Biochemist: The target is a bacterial DUF5678 domain-containing protein: MAKQQDELIKVVPVRLSELWRKGLAVYERLREQLEREHWGKYVVIEPESGDYEVAPTRPEALLRMRQRHPDKVFISRRIGFLDKKRW

The starting nanobody, numbered sequentially like the target, is: QVQLVESGGGLVQPGGSLRLSCAASGFTSNIVLMAWFRQAPGKEREGVSWLESSDGSTTYVDSVKDRFTISRHNANNTVYLQMNMLKPEDTAIYYCAALSSDLDGIPGVLDDYWGQGTQVTVSS

Co-folded model of the target and the binder:
């Protein structure tokens, strides 16, 4: 409840909508490569730096990212499952 | 199973109105943000409107400001997009999206979820 929100406030310097937009932009820049090479794996993105990790499982990617970014908020998703058909 | 379901799309004349609905179900963790995105033919998907759960604040892309209104109905995790003064350039597939805390409860990670989309066509 308040504990999780307080921790997110400490690591989110902007509104969540802006953080999410940055994370989506990182994914879009990488989309062609990620979907070609890593379809179905997980990507964990730190939106402010643009750093990311890819792994067959979410815990593997999260572990590596948390070691590099102890206090940041991440966006996590499965590669290719956001939108199967792009225009 | 987490699910976002859009409804309310259709064909409308320029200057007309539509109201889109998005029902969220199956979330066992907190939804922190609900949003509408759209993708017109041959274009990249763009954000349209956002509603933050923490303070109820709303944000809009400039092209829809004063014409579109995002709102939320109570605690059933349903969000609406009222679209007024519709223009041909609003023609797109509209997607509901949500950002929620991690299903496993891991702090500091958020997962996004997307609906299947609903078509809005503005044409005379």
């Amino acid at each position: 409840m308040a504990k999780q929100q307080d921790e997110l406030i400490k690591v989110v310097p902007v509104r969540l909508s802006e953080l999410w937009r940055k994370g989506l932009a990182v994914y879009e820049r990488l989309r062609e490569q990620l979907e070609r090479e890593h379809w179905g794996k997980y990507v964990v993105i730190e939106p402010e730096s643009g750093d990311y990790e890819v792994a067959p499982t979410r815990p593997e990617a999260l572990l590596r990212m948390r070691q590099r970014h102890p206090d940041k908020v991440f966006i996590s998703r499965r590669i290719g499952f956001l939108d199967k058909k792009r225009w | 199973q987490v699910q976002l379901v859009e409804s309310g799309g259709g064909l409308v004349q320029p200057g007309g109105s539509l109201r889109l609905s998005c029902a969220a179900s199956g979330f066992t963790s907190n939804i922190v943000l609900m949003a509408w995105f759209r993708q017109a033919p041959g274009k990249e998907r763009e954000g349209v409107s956002w509603l933050e759960s923490s303070d109820g604040s709303t944000t809009y892309v400039d092209s829809v400001k004063d014409r579109f209104t995002i709102s939320r109905h109570n605690a059933n995790n349903t969000v609406y997009l009222q679209m007024n003064m519709l223009k041909p350039e609003d023609t797109a597939i509209y997607y509901c999206a949500a950002l929620s805390s991690d299903l496993d409860g891991i702090p500091g990670v958020l997962d996004d979820y997307w609906g299947q989309g609903t078509q809005v066509t503005v044409s005379s």

Structural biologist: Every structure here, and every judgement of stronger, weaker or unchanged binding, is computed rather than measured.

Biochemist: How is the thermodynamic favourability of binding affected by Leu33Phe + Ile106Phe in the binder?

Structural biologist: Leu33 in CDR1 touches target Leu16, Ser17 and Trp20; Ile106 in CDR3 touches target Leu62. Predicted favourability drops sharply. The binder shifts, Phe33 loses target Leu16, and Phe106 only grazes target Glu7. The rings may fit poorly here, though neither can be blamed alone.

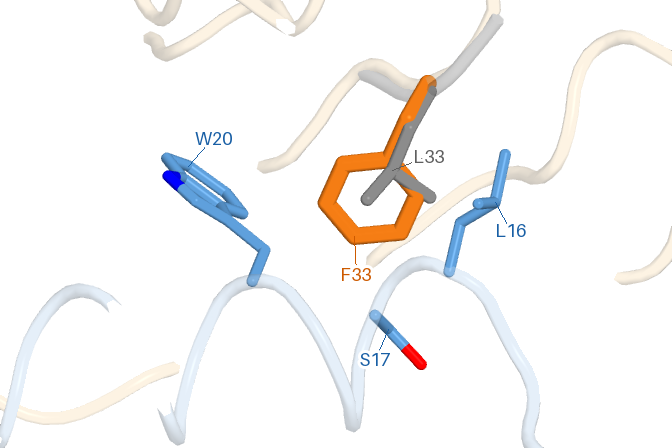
Leu33Phe beside target Leu16, Ser17 and Trp20, with the old side chain gray, the new orange and the target blue. Each close-up shows one of several predicted models, with close polar atoms joined by dashes; only those that persist from model to model count as bonds in the text.

Biochemist: Would swapping to Leu33Phe + Asp112Tyr improve our hit?

Structural biologist: Besides Leu33, this replaces CDR3's Asp112, which contacts target Trp20 and forms a salt bridge with target Arg77. No, it's a predicted setback. Tyr112 reaches target Trp87, perhaps too little compensation for losing the bridge and, again, position 33's contact with target Leu16.

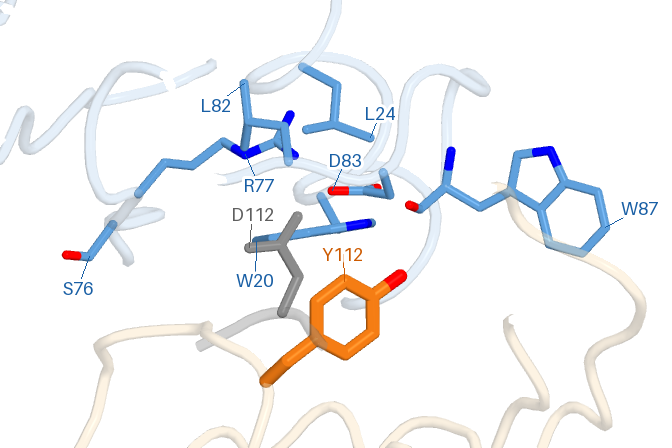
Asp112Tyr among target Trp20, Arg77 and Trp87.

Biochemist: Say whether Pro107Ala raises binding.

Structural biologist: The backbone of CDR3's Pro107 hydrogen-bonds to target Arg66. Predicted binding falls steeply, and no reliable pose emerges. Alanine could make the same bond, so that contact doesn't explain the loss.

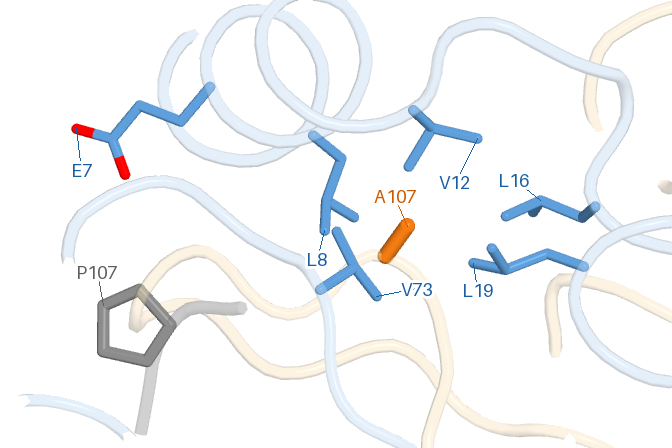
Pro107Ala laid onto the earlier pose, with target Glu7, Leu8 and Val73.

Biochemist: Could you help me understand how Ser54Ile + Asp112Phe affects recognition?

Structural biologist: Ser54 in CDR2 has no stable contact; Asp112 pairs with target Arg77. Predicted recognition looks essentially the same. The binder shifts, Ile54 brushes target Pro13, and Phe112 lies against target Trp20 and Trp87. New packing may offset the missing salt bridge.

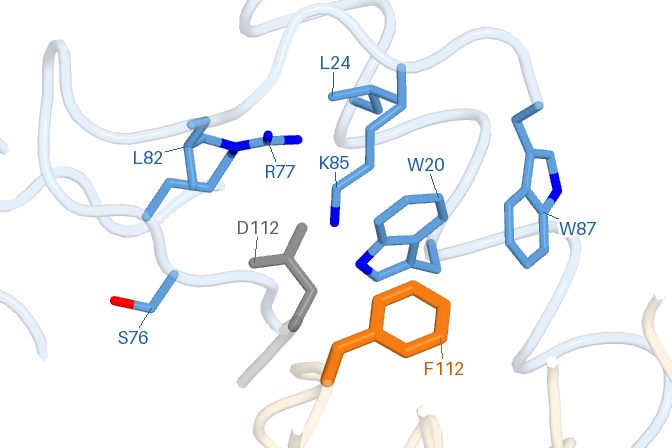
Asp112Phe near target Trp20, Arg77 and Trp87.

Biochemist: Does Val32Ile + Glu52Gln retain less affinity than the working design?

Structural biologist: CDR1's Val32 touches target Leu16, and CDR2's Glu52 hydrogen-bonds to the backbone of target Leu16 and Ser17. Yes, it is predicted to retain less. Ile32 keeps its contact, but Gln52 moves to target Pro13. A carboxylate may suit that helix's backbone better than a neutral amide.

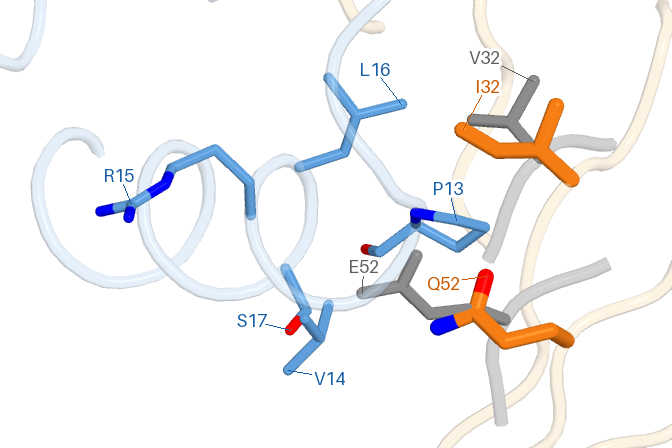
Val32Ile + Glu52Gln with target Pro13, Leu16 and Ser17.

Biochemist: What does Ser57Thr + Asp112Ser do to the favourability of binding?

Structural biologist: CDR2's Ser57 hydrogen-bonds to target Arg15, while Asp112 bridges to target Arg77. Computed favourability goes down. Thr57 keeps its bond, and Ser112 bonds to the backbone of target Ser76. Losing the charge pair is a plausible cause, though not isolated.

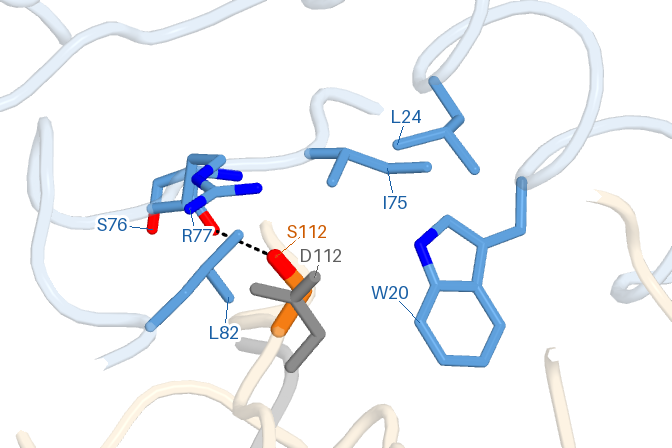
Asp112Ser beside target Trp20, Ser76 and Arg77.

Biochemist: Would Ser100Ala + Val109Leu improve on the working design?

Structural biologist: In CDR3, Ser100 has no regular partner, and Val109 touches target Leu62 and Phe74. No, it's predicted to be a lateral change. Ala100 stays unengaged and Leu109 keeps only target Phe74, suggesting some latitude in hydrophobic shape.

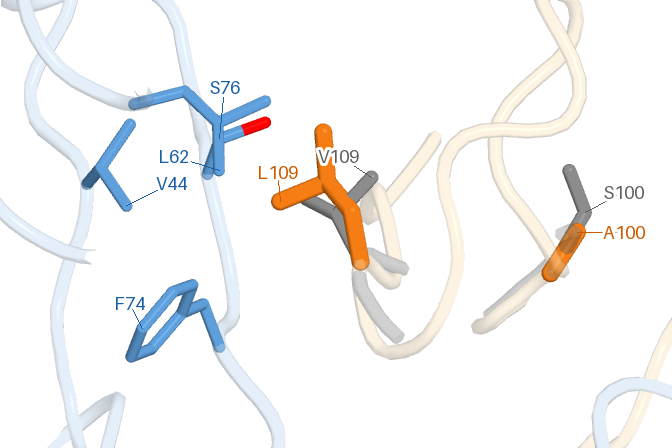
Ser100Ala + Val109Leu with target Leu62 and Phe74.

Biochemist: Say whether Ala97Val + Pro107Gly raises binding.

Structural biologist: CDR3's Ala97 meets target Trp20, and Pro107 bonds to target Arg66. Predicted binding is flat. Val97 keeps its contact, while Gly107 only skims target Arg66. Proline therefore seems dispensable, at least in this pairing.

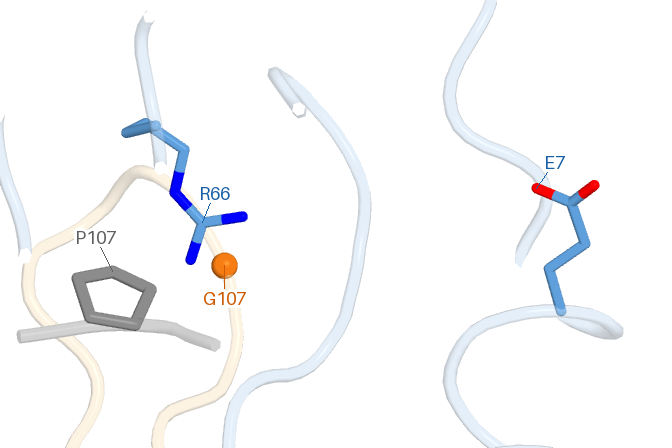
Pro107Gly near target Glu7 and Arg66.

Biochemist: I wonder how Ala97Val + Leu110Ser affects recognition.

Structural biologist: Alongside Ala97, this changes CDR3's Leu110, which rests on target Val73 and Ile75 and pairs backbones with target Phe74 and Ser76. Predicted recognition suffers badly, leaving no dependable pose. Since Val97 is tolerated in the previous trial, I suspect serine cannot replace leucine's hydrophobic cover over that strand.

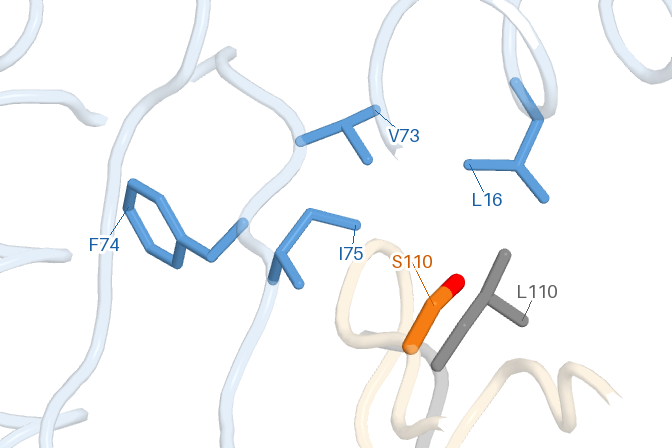
Leu110Ser with target Val73, Phe74 and Ile75.

Biochemist: Does Ala98Phe + Asp102Trp retain less affinity?

Structural biologist: In CDR3, Ala98 grazes target Trp20 and Asp102 forms a salt bridge with target Arg58. Yes, far less is predicted. The pose shifts; Phe98 still only grazes, and Trp102 leans on the arginine without complementing its charge. Both bulk and lost attraction could contribute.

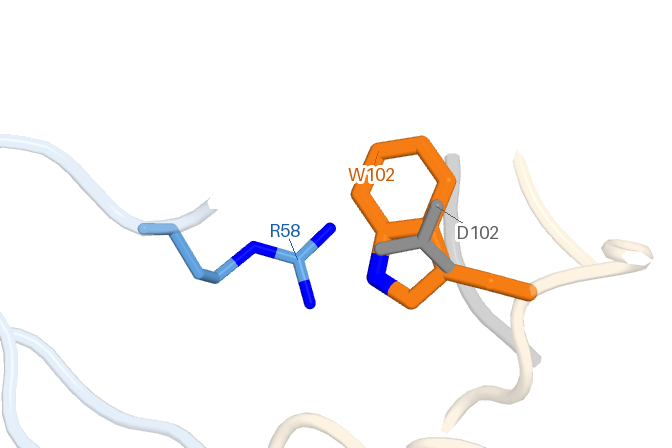
Asp102Trp beside target Arg58.

Biochemist: How does Gly105Ala affect thermodynamic favourability?

Structural biologist: CDR3's Gly105 has no persistent contact. Predicted favourability goes up, and this becomes the working design. Ala105 also lacks a steady partner, but the pose shifts and binder Pro107 meets target Asp71. The effect may be indirect, through loop shape.

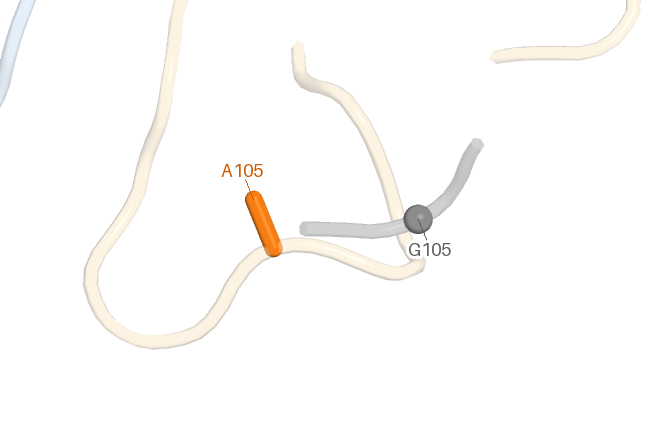
Gly105Ala, with the old binder laid onto the new pose.

Biochemist: Would adding Leu33Phe + Asp111Phe improve our hit?

Structural biologist: Leu33 now touches target Ser17 and Trp20; CDR3's Asp111 bridges to target Arg58 and hydrogen-bonds to target Ser76. No, a large setback is predicted, with no trustworthy pose. Lost polar bonds and crowding could both matter.

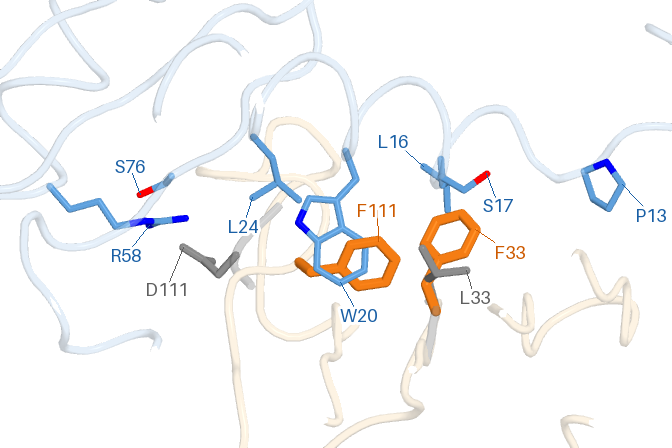
Leu33Phe + Asp111Phe laid onto the earlier pose, with target Trp20, Arg58 and Ser76.

Biochemist: Say whether Ala98Ile raises binding.

Structural biologist: Ala98 scarcely reaches target Trp20. The substitution lowers predicted binding. Ile98 makes no firmer contact, although binder Trp50 and Trp114 gain target Arg21 and Leu82, respectively. The contacts don't explain the decline; perhaps the loop's base needs a small residue.

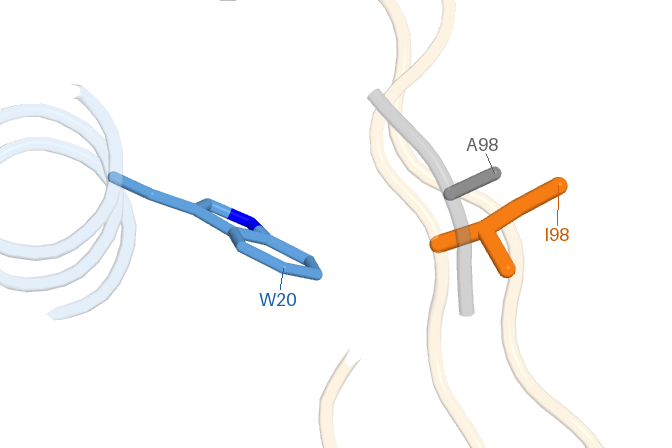
Ala98Ile near target Trp20.

Biochemist: Help me understand what Ser101Arg + Ile106Phe does to recognition.

Structural biologist: Neither CDR3 residue holds a steady contact in the working design. Predicted recognition improves, and both substitutions carry forward. In a shifted pose, Arg101 touches target Gln5 and forms a salt bridge with target Asp6, while Phe106 covers target Pro59 and Leu62. Either the charge pair or the hydrophobic packing may help. Phe106 sits differently in the first trial, so context seems important.

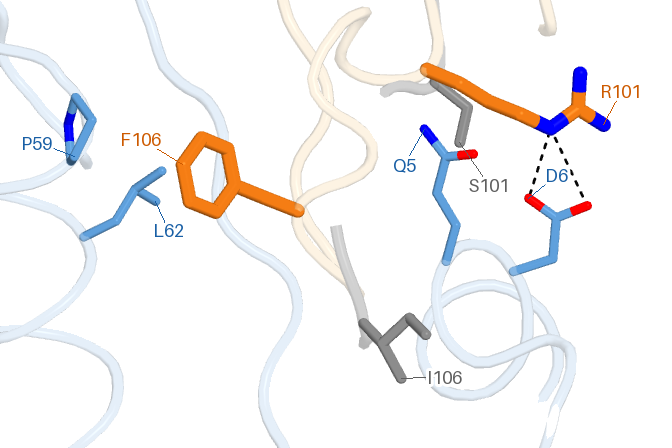
Ser101Arg + Ile106Phe with target Gln5, Asp6, Pro59 and Leu62, the old binder laid onto the new pose.

Biochemist: Does Leu99Ile + Phe106Ile retain less affinity than the working design?

Structural biologist: CDR3's Leu99 touches target Trp20 and Ile75; Phe106 covers target Pro59 and Leu62. Yes, predicted affinity is much lower. Ile99 keeps only target Trp20, and Ile106 makes just a backbone hydrogen bond to target Arg66. Reduced packing at either position could be responsible.

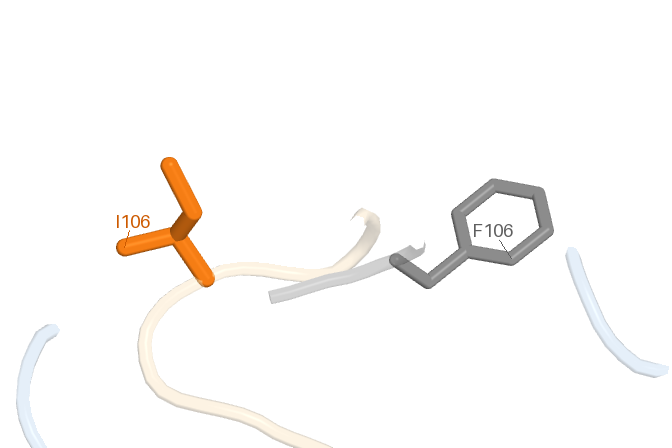
Phe106Ile, with the old binder laid onto the new pose.

Biochemist: How is the favourability of binding affected by Trp50Tyr + Asp112Ile?

Structural biologist: CDR2's Trp50 touches target Ser17; Asp112 contacts target Trp20 and bridges to target Arg77. Computed favourability falls greatly. Tyr50 adds target Trp20 and Arg21, and Ile112 adds target Ile75, but the salt bridge disappears. Extra packing may not repay leaving that arginine unpaired.

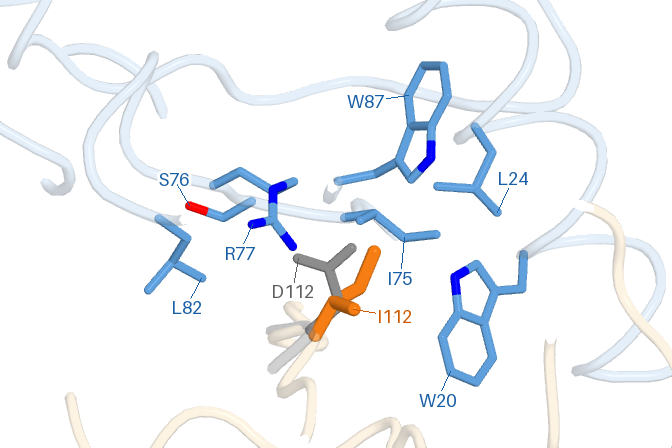
Asp112Ile among target Trp20, Ile75 and Arg77.

Biochemist: Would swapping the working design for the Leu33Val + Ala105Gly variant improve our hit?

Structural biologist: Leu33 touches target Leu16, Ser17 and Trp20, while Ala105 brushes target Gln5. Yes, an improvement is predicted, and both substitutions stay. Those contacts persist, while binder Glu52 gains hydrogen bonds to target Ser17 and binder Asp112 to target Trp20. The smaller valine may let its neighbours settle against the helix, though its effect isn't isolated, and alanine's earlier advantage may depend on context.

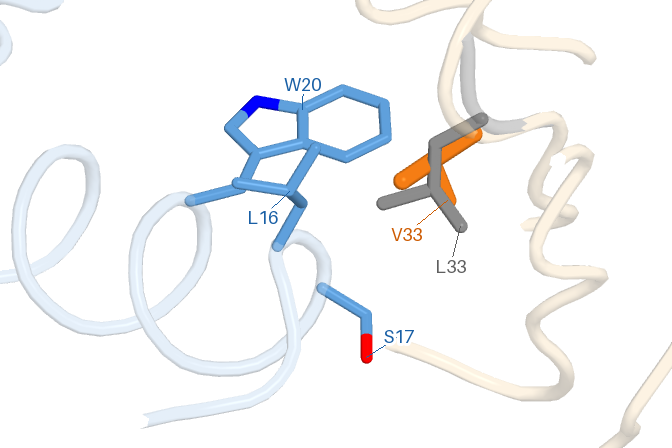
Leu33Val against target Leu16, Ser17 and Trp20.

Biochemist: Which design comes out best overall?

Structural biologist: The one carrying Leu33Val + Ser101Arg + Ile106Phe, with glycine restored at 105. It has a confidently modelled interface and is predicted to bind far better than the start: QVQLVESGGGLVQPGGSLRLSCAASGFTSNIVVMAWFRQAPGKEREGVSWLESSDGSTTYVDSVKDRFTISRHNANNTVYLQMNMLKPEDTAIYYCAALSRDLDGFPGVLDDYWGQGTQVTVSS

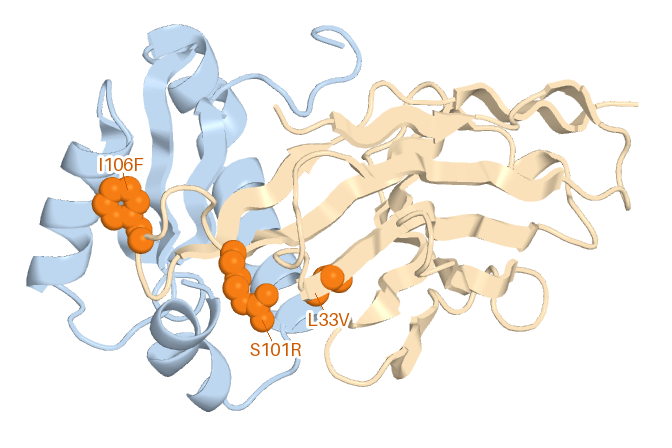
The final complex, target pale blue and binder pale orange, with side chains that differ from the start as orange spheres.

Biochemist: What does this target want from a binder?

Structural biologist: The predictions favour compact hydrophobic residues around target Trp20, supplied by binder Val33, Ala35, Ala97 and Leu99. They also favour backbone pairing of binder Gly108 and Leu110 with the target strand bearing Phe74 and Ser76, keeping 110 hydrophobic. In the right context, an aromatic at 106 covers target Pro59 and Leu62.

Around that core, they favour complementary polar groups: binder Arg101 for target Asp6, binder Asp102 and Asp104 for target Arg58, and binder Asp112 for target Arg77. Binder Glu52 and Asp111 hydrogen-bond to target Ser17 and Ser76, respectively.

They discourage alanine at 107 and bulk at 98. With less certainty, because the substitutions come in pairs, they also discourage phenylalanine at 33, serine at 110, and giving up the acidic residues at 52, 102, 111 or 112, a trade that at best breaks even.